The target is a TIR domain-containing protein from Pseudomonadota: MAKRVFISFDYDNDRHYKNLLLAWNANKEFDFELYDASLKVAINSEDAKYIKTQIKPKIVAAGYLLCIVGKEAGMNDWIRWETQTAVDAGKKLIGVKLEKGNISPPELLNNKATWAMSFTFDAIKKAVEQA

The starting binder is an antibody Fv: VH: EVQLVQSGAEVKKPGSSVKVSCKASGGNFRESEISWVRQAPGQGLEWMGVIFPVGGKADYAQKFQGRVTITADESTSTAYMELSSLRSEDTAVYYCARTDILKSPSAFQYWGQGTLVTVSS VL: NFMLTQPHSVSESPGKTVTISCTRSSGSISRSYVQWYQQRPGSAPTTVIYRSDERPSGVPDRFSGSIDSSSNSASLTISGLKTEDEADYYCQSNGNHKDGYVFGGGTKLTVL

This is the structural model for those sequences.
Amino acid sequence: MAKRVFISFDYDNDRHYKNLLLAWNANKEFDFELYDASLKVAINSEDAKYIKTQIKPKIVAAGYLLCIVGKEAGMNDWIRWETQTAVDAGKKLIGVKLEKGNISPPELLNNKATWAMSFTFDAIKKAVEQA
Amino acid sequence: EVQLVQSGAEVKKPGSSVKVSCKASGGNFRESEISWVRQAPGQGLEWMGVIFPVGGKADYAQKFQGRVTITADESTSTAYMELSSLRSEDTAVYYCARTDILKSPSAFQYWGQGTLVTVSS
Amino acid sequence: NFMLTQPHSVSESPGKTVTISCTRSSGSISRSYVQWYQQRPGSAPTTVIYRSDERPSGVPDRFSGSIDSSSNSASLTISGLKTEDEADYYCQSNGNHKDGYVFGGGTKLTVL
């Protein structure tokens, strides 16, 4: 059975990496879930309440949350909210550090995440297996 | 070594369509995005759209939404851009440009030679 | 939507330094990477700066890129100008989700 993985990523900066991850999944080892759109809405606004009702079921239906940790991921309020939502739902956490110097979301660092320290399919598969 | 070779120049009448090809060699086509960028005579660069060949997902600039279709054929490592309902202001050089995501996301690292499309009555 | 605004033209003498600005109209320029392309007449563009301040292999170190958050702008600086640097220069960054990529209007560099 394919592992169901929610991909959390900064759309404006890191959507290219999300696309590549989907492409590498040719053998359908994973069943990826995601919200593939830029979120310009402030995290605590009225408009955000509706968006959260669209995202949260996708996270709850997954077994894993995988965060692509690019240039701005650690400061992205939506990534942090998605990661905390996965933590609250008891999901396994995967971090994929695109570069050593990138700041990780605190929600990954403060919970039992497994890590891929490079963006390769083998490193990511290993991190998922170890989670 | 990556190369992008585009199809030859075309002369078209208003109201017709044009389809330009862009054959990639070298590198890993499946790990790349292909964008189309045009340049009218004496004007700047204008992004038209992008395709990620795996899955065939394309995104288009709003200006061209509904008139442009970008496709890719993985088996031949070729991207295509079709622009319909041509007008004289569509006269331009059309470039394909390649982003090798792992090397440098968002950067157009390799460019085709350009294809002149002339729309005249 | 946002725009990237460049001066229409700049000129400077051989051996001197020129700086070409690229100002973002809305949203922070520092949250995305900025690229710079050189285009000589009759030729396709080539990359001279990517990731805001990195040079591809083969680009001389007299080309440099920088970001100034306070003015919400990127800059391309070319020191030790040579006549071969005479070209059009374009900045580019990621657009919002539906805009993909955004180019600046271009700057014609004349080396006199």

The site centers on the target's helical residues from Y11 to W24, with polar D12, N13, R15 and H16 at one end and hydrophobic L20, A23 and W24 at the other. Loop residues including K40, K71, E99 and F119 surround them.

Numbering is sequential along each chain. Binder residues carry VH or VL, and unprefixed residues belong to the target. Each design modifies the parent sequence, the best so far. All structures here are modeled, so read every binding effect as a prediction rather than a measurement.

## Design 1: VH F52Y and VL Y33A

Combining VH F52Y with VL Y33A is predicted to impair binding severely. In the parent sequence, VH F52 lies against N19 and A23, and VL Y33 against K71. One substitution adds a hydroxyl and the other removes a ring, but the variant has no reliable pose, and neither can be blamed alone.

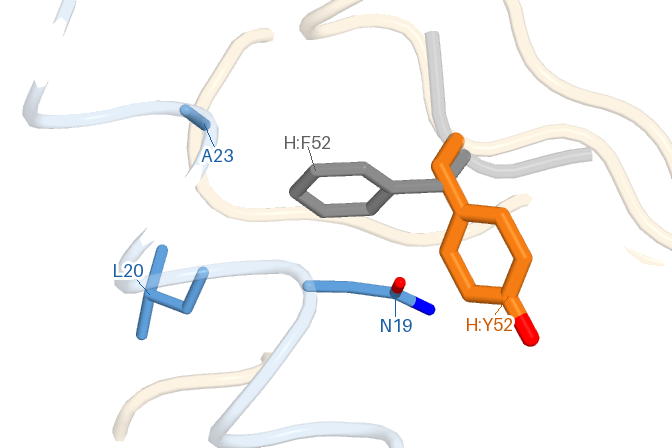
VH F52Y overlaid on the parent pose, with the old side chain gray, the new one orange, and target N19, L20 and A23 blue. These views use one predicted model apiece and draw its polar contacts as dashes; the discussion ignores those that don't recur across predictions.

## Design 2: VL G95D

With VL G95D, computed binding goes down. This CDR-L3 glycine only grazes D12 and R15. Aspartate might crowd the loop or repel D12, though the modeled complex is too uncertain to say.

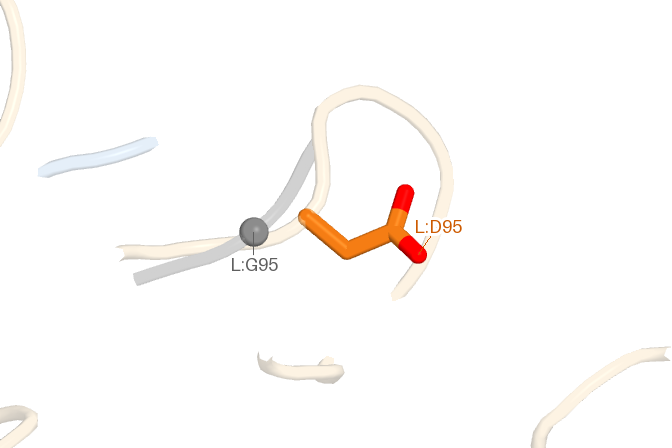
VL G95D, with no target residue near enough to draw.

## Design 3: VH I101T and VL Y101F

The design with VH I101T and VL Y101F is expected to be a much weaker binder. VH I101 covers H16, Y17 and L20, while VL Y101 touches and hydrogen-bonds to H16. No dependable pose emerges. The smaller, more polar threonine, the missing tyrosine hydroxyl, or both could be responsible.

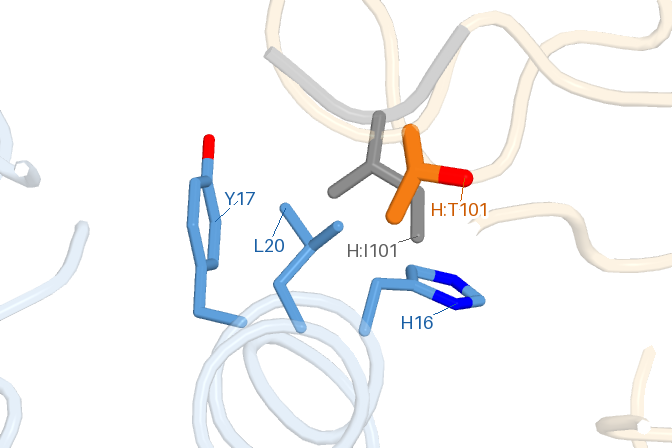
VH I101T with target H16, Y17 and L20.

## Design 4: VL G100S

VL G100S is predicted to improve binding and enters the parent sequence. This CDR-L3 position keeps its backbone hydrogen bond to R15, while VH I101 loses contact with Y17 and VL S32 loses its backbone bond to K71. These contacts do not explain the gain; serine may steady a flexible loop.

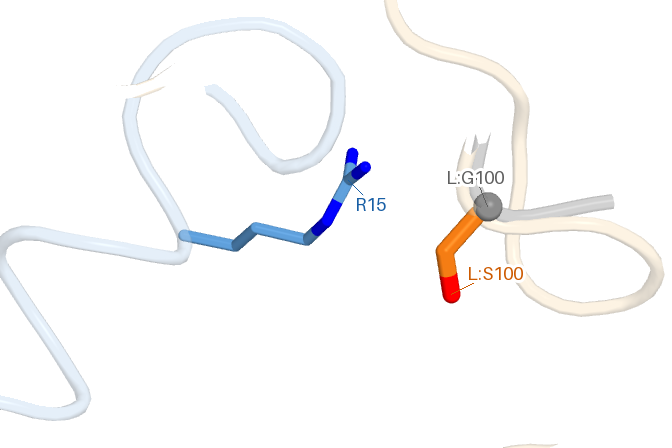
VL G100S beside target R15.

## Design 5: VH V54E

VH V54E makes the antibody far less likely to bind, by the model. The CDR-H2 valine rests on A23, and the variant cannot be placed with confidence. A charge is probably costly to bury against this nonpolar surface.

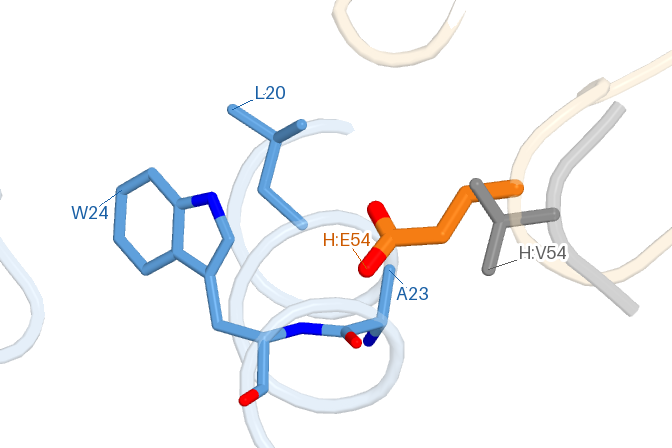
VH V54E overlaid on the parent pose, near target L20, A23 and W24.

## Design 6: VH F52L

Computed binding goes up with VH F52L, which is carried forward. In the current parent, this CDR-H2 phenylalanine touches N19, L20 and A23. Leucine keeps the first two contacts, and VH L102 gains one with Y17. The smaller side chain may let neighboring loops settle against the helix.

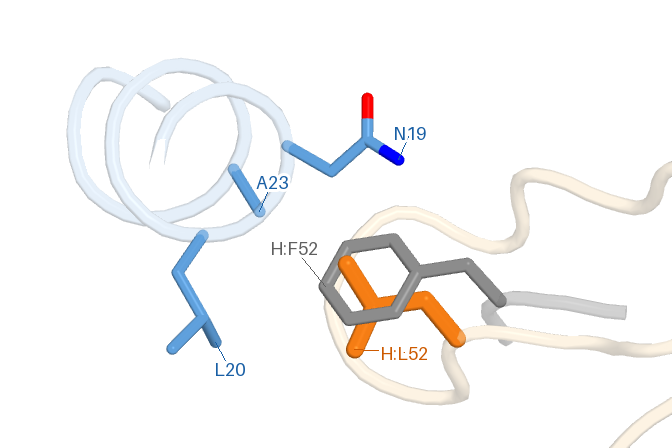
VH F52L with target N19, L20 and A23.

## Design 7: VH V54L

VH V54L is expected to help, and it is kept. Leucine holds valine's contact with A23 and also reaches W24, suggesting that extra length suits this spot when it is nonpolar. Elsewhere, VH E33 and VL N94 gain hydrogen bonds to H16, while VL R31 loses its salt bridge to E72.

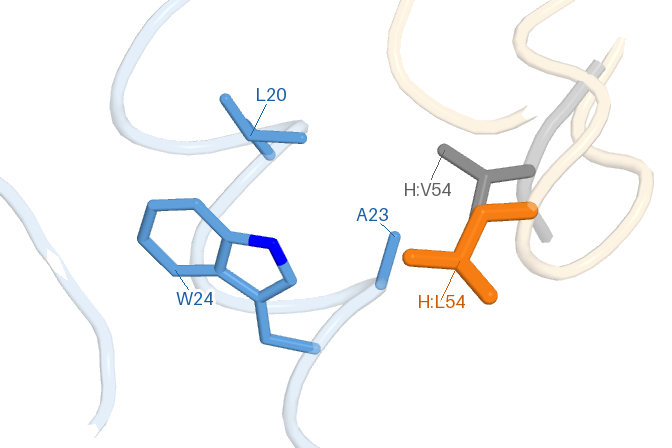
VH V54L with target L20, A23 and W24.

## Design 8: VL R31W

VL R31W leaves computed binding about the same and is not adopted. The CDR-L1 arginine now pairs with D10 but sits near the positive K40. Tryptophan lies against K40 and keeps the backbone bond to N13, while VL S30 loses its bond to K71. Relief from repulsion may roughly offset the lost interactions.

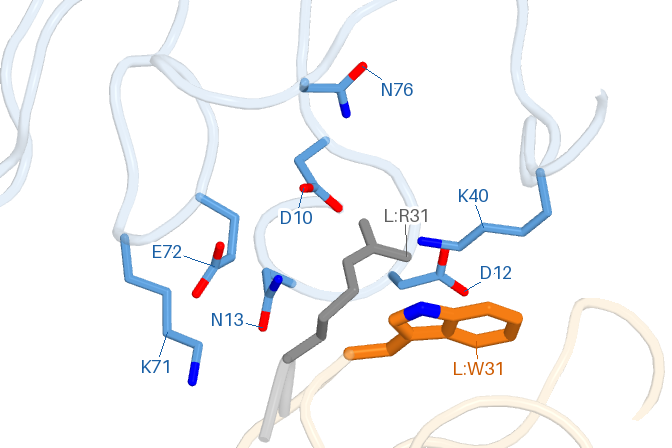
VL R31W among target residues including D10, N13, K40 and K71.

## Design 9: VL N94R

VL N94R is expected to hurt binding badly. The CDR-L3 asparagine nestles against R15 and H16, hydrogen-bonding to H16 and the D12 backbone. The variant lacks a trustworthy pose, but arginine is plausibly too long for those bonds and may repel R15.

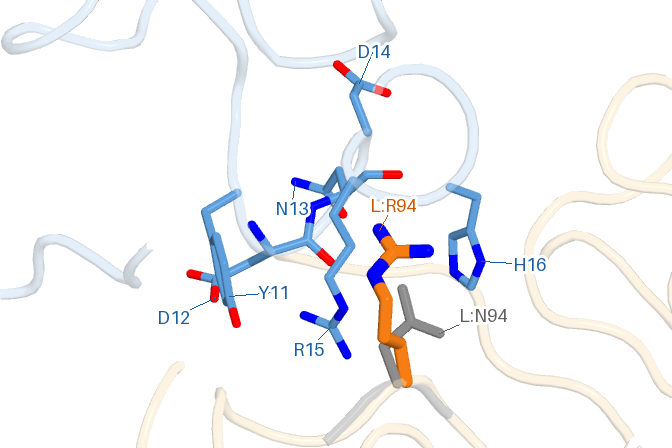
VL N94R overlaid on the parent pose, near target D12, R15 and H16.

## Design 10: VH L102F

Computed binding drops sharply with VH L102F. The CDR-H3 leucine fits among Y17, L20 and F119, whereas phenylalanine merely brushes L34 and Y35 in a shifted pose. VH L52 loses N19, VH L54 loses W24, and VL Y101 loses its hydrogen bond to H16. The rigid ring apparently does not fit leucine's space.

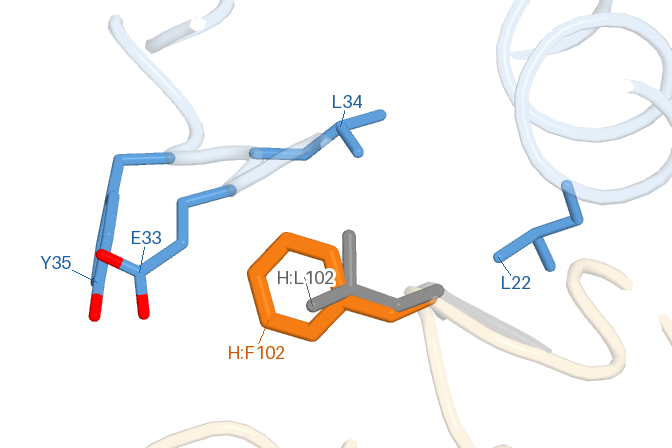
VH L102F with the parent overlaid on the new pose, near target L22, E33, L34 and Y35.

## Design 11: VH Q109H and VL R31H

With VH Q109H and VL R31H, the antibody is expected to be a stronger binder, and both join the parent sequence. Neither residue at VH 109 makes a steady target contact. VL H31 gives up arginine's D10 salt bridge and its charge near K40, touches and hydrogen-bonds to D12, and keeps the backbone bond to N13.

VH E33 also gains packing against H16 and VL S32 a bond to N13, while VL N94 loses R15 and VL Y101 its bond to H16. The contacts point toward VL H31, but this design cannot separate the two substitutions.

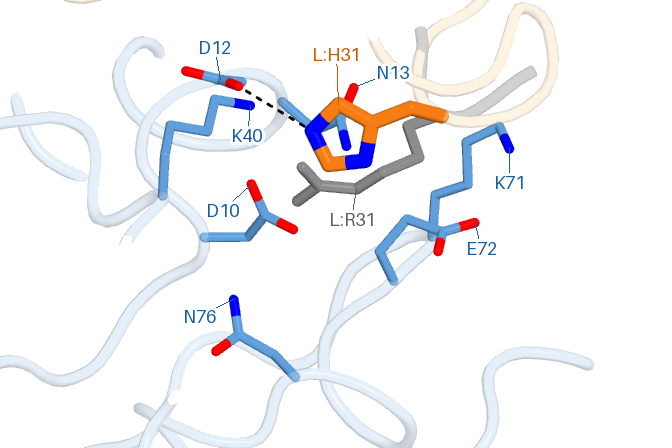
VL R31H among target residues including D10, D12, N13 and K40.

## Design 12: VH E33T

VH E33T is predicted to impair binding greatly. The CDR-H1 glutamate lies against H16 and hydrogen-bonds to it. Threonine is uncharged and probably too short to do the same, although no reliable pose confirms this.

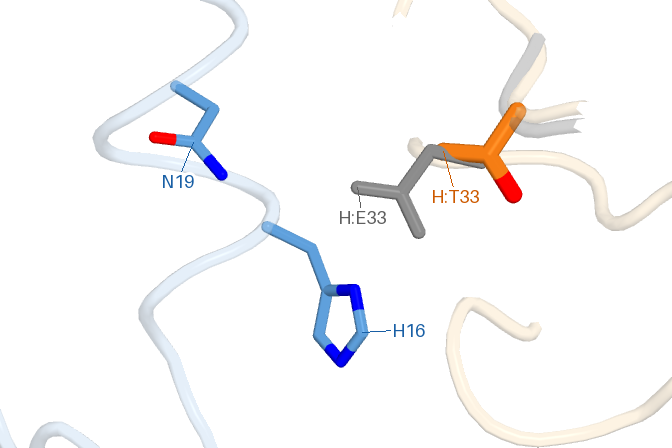
VH E33T overlaid on the parent pose, near target H16 and N19.

## Design 13: VL N94R

On the updated parent sequence, VL N94R again makes binding far less likely, by the model. Asparagine no longer touches R15 here but still bonds to H16 and the D12 backbone. The variant's pose is again uncertain, and the repeated result suggests a need for a compact polar residue.

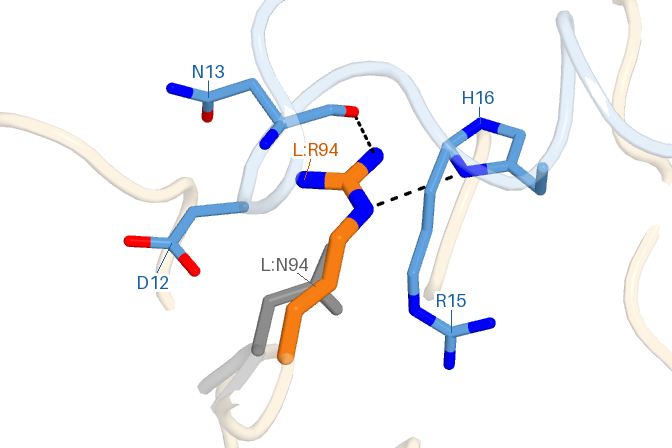
VL N94R with target D12, N13, R15 and H16.

## Design 14: VL G95S

VL G95S sends computed binding steeply down. Serine preserves the backbone bond that glycine now makes to R15, and VL N96 gains contact with D12. However, packing is lost between VL H31 and D12, VL H97 and Y11, and VL Y101 and H16. Together with the aspartate result, this suggests that a side chain here disturbs CDR-L3.

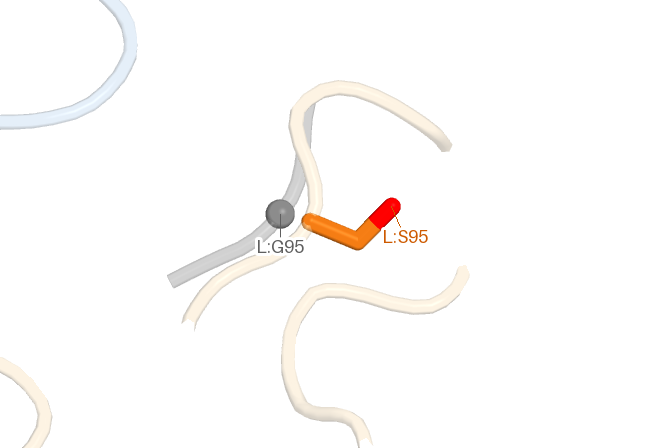
VL G95S, with no target residue within drawing range.

## Design 15: VH P105K

VH P105K is expected to give a much weaker binder. The CDR-H3 proline sits against H16 and Y17. Lysine keeps Y17, hydrogen-bonds to it and forms a salt bridge with E99, but leaves H16. Meanwhile, VL H31 trades its D12 interactions for contact with E72. The new polar bonds seemingly cannot replace proline's fit and rigidity.

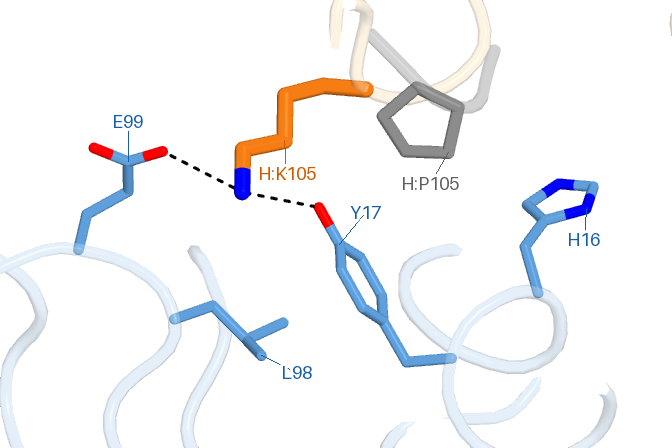
VH P105K with target H16, Y17, L98 and E99.

## Design 16: VL H31W

VL H31W is expected to hurt binding. Tryptophan touches D12 and K40 and keeps the backbone bond to N13, but lacks histidine's hydrogen bond to D12. VL Y101 regains its bond to H16, while VH L52 and VH K57 lose N19 and VL S30 loses K71. Since tryptophan earlier matched arginine, histidine's compact fit at D12 may suit this position better than either.

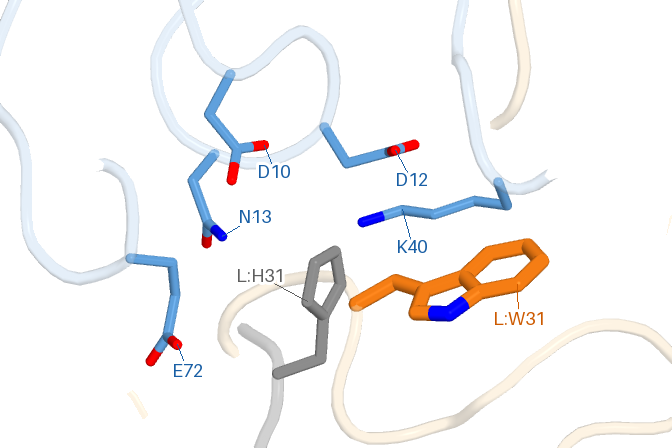
VL H31W among target residues including D12, N13 and K40.

## The resulting sequence and its interface

Design 11 is the best overall and is predicted to bind far better than the start. It carries VH F52L, VH V54L, VH Q109H, VL R31H and VL G100S: VH: EVQLVQSGAEVKKPGSSVKVSCKASGGNFRESEISWVRQAPGQGLEWMGVILPLGGKADYAQKFQGRVTITADESTSTAYMELSSLRSEDTAVYYCARTDILKSPSAFHYWGQGTLVTVSS VL: NFMLTQPHSVSESPGKTVTISCTRSSGSISHSYVQWYQQRPGSAPTTVIYRSDERPSGVPDRFSGSIDSSSNSASLTISGLKTEDEADYYCQSNGNHKDSYVFGGGTKLTVL

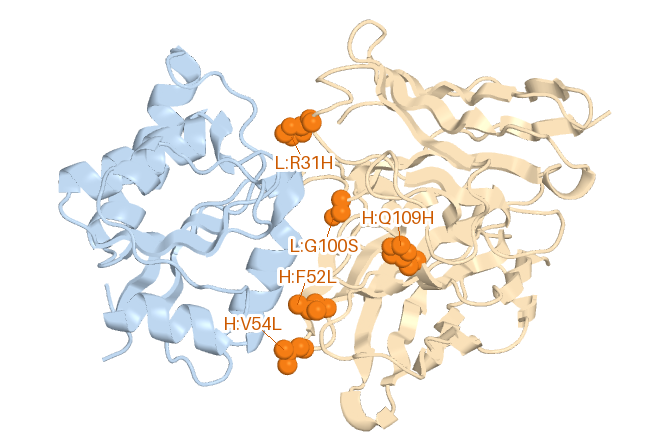
The final complex, with the target pale blue, the binder pale orange, and side chains that differ from the start as orange spheres.

The predictions favor aliphatic side chains along the target from Y17 to W24: leucines at VH 52, 54 and 102, alongside VH I101, which is only tested in a pair. Around H16 and D12, they favor well-placed hydrogen-bonding groups from VH E33, VL N94 and VL H31, with VH P105 and VL Y101 resting against H16. Beside R15, they prefer glycine at VL 95 and serine at VL 100, both bonding through the backbone.

They argue against negative charge at VH 54, an aromatic ring at VH 102, a shortened side chain at VH 33, added bulk at VL 95, and long positive residues at VL 94 or VH 105, even when a new salt bridge forms.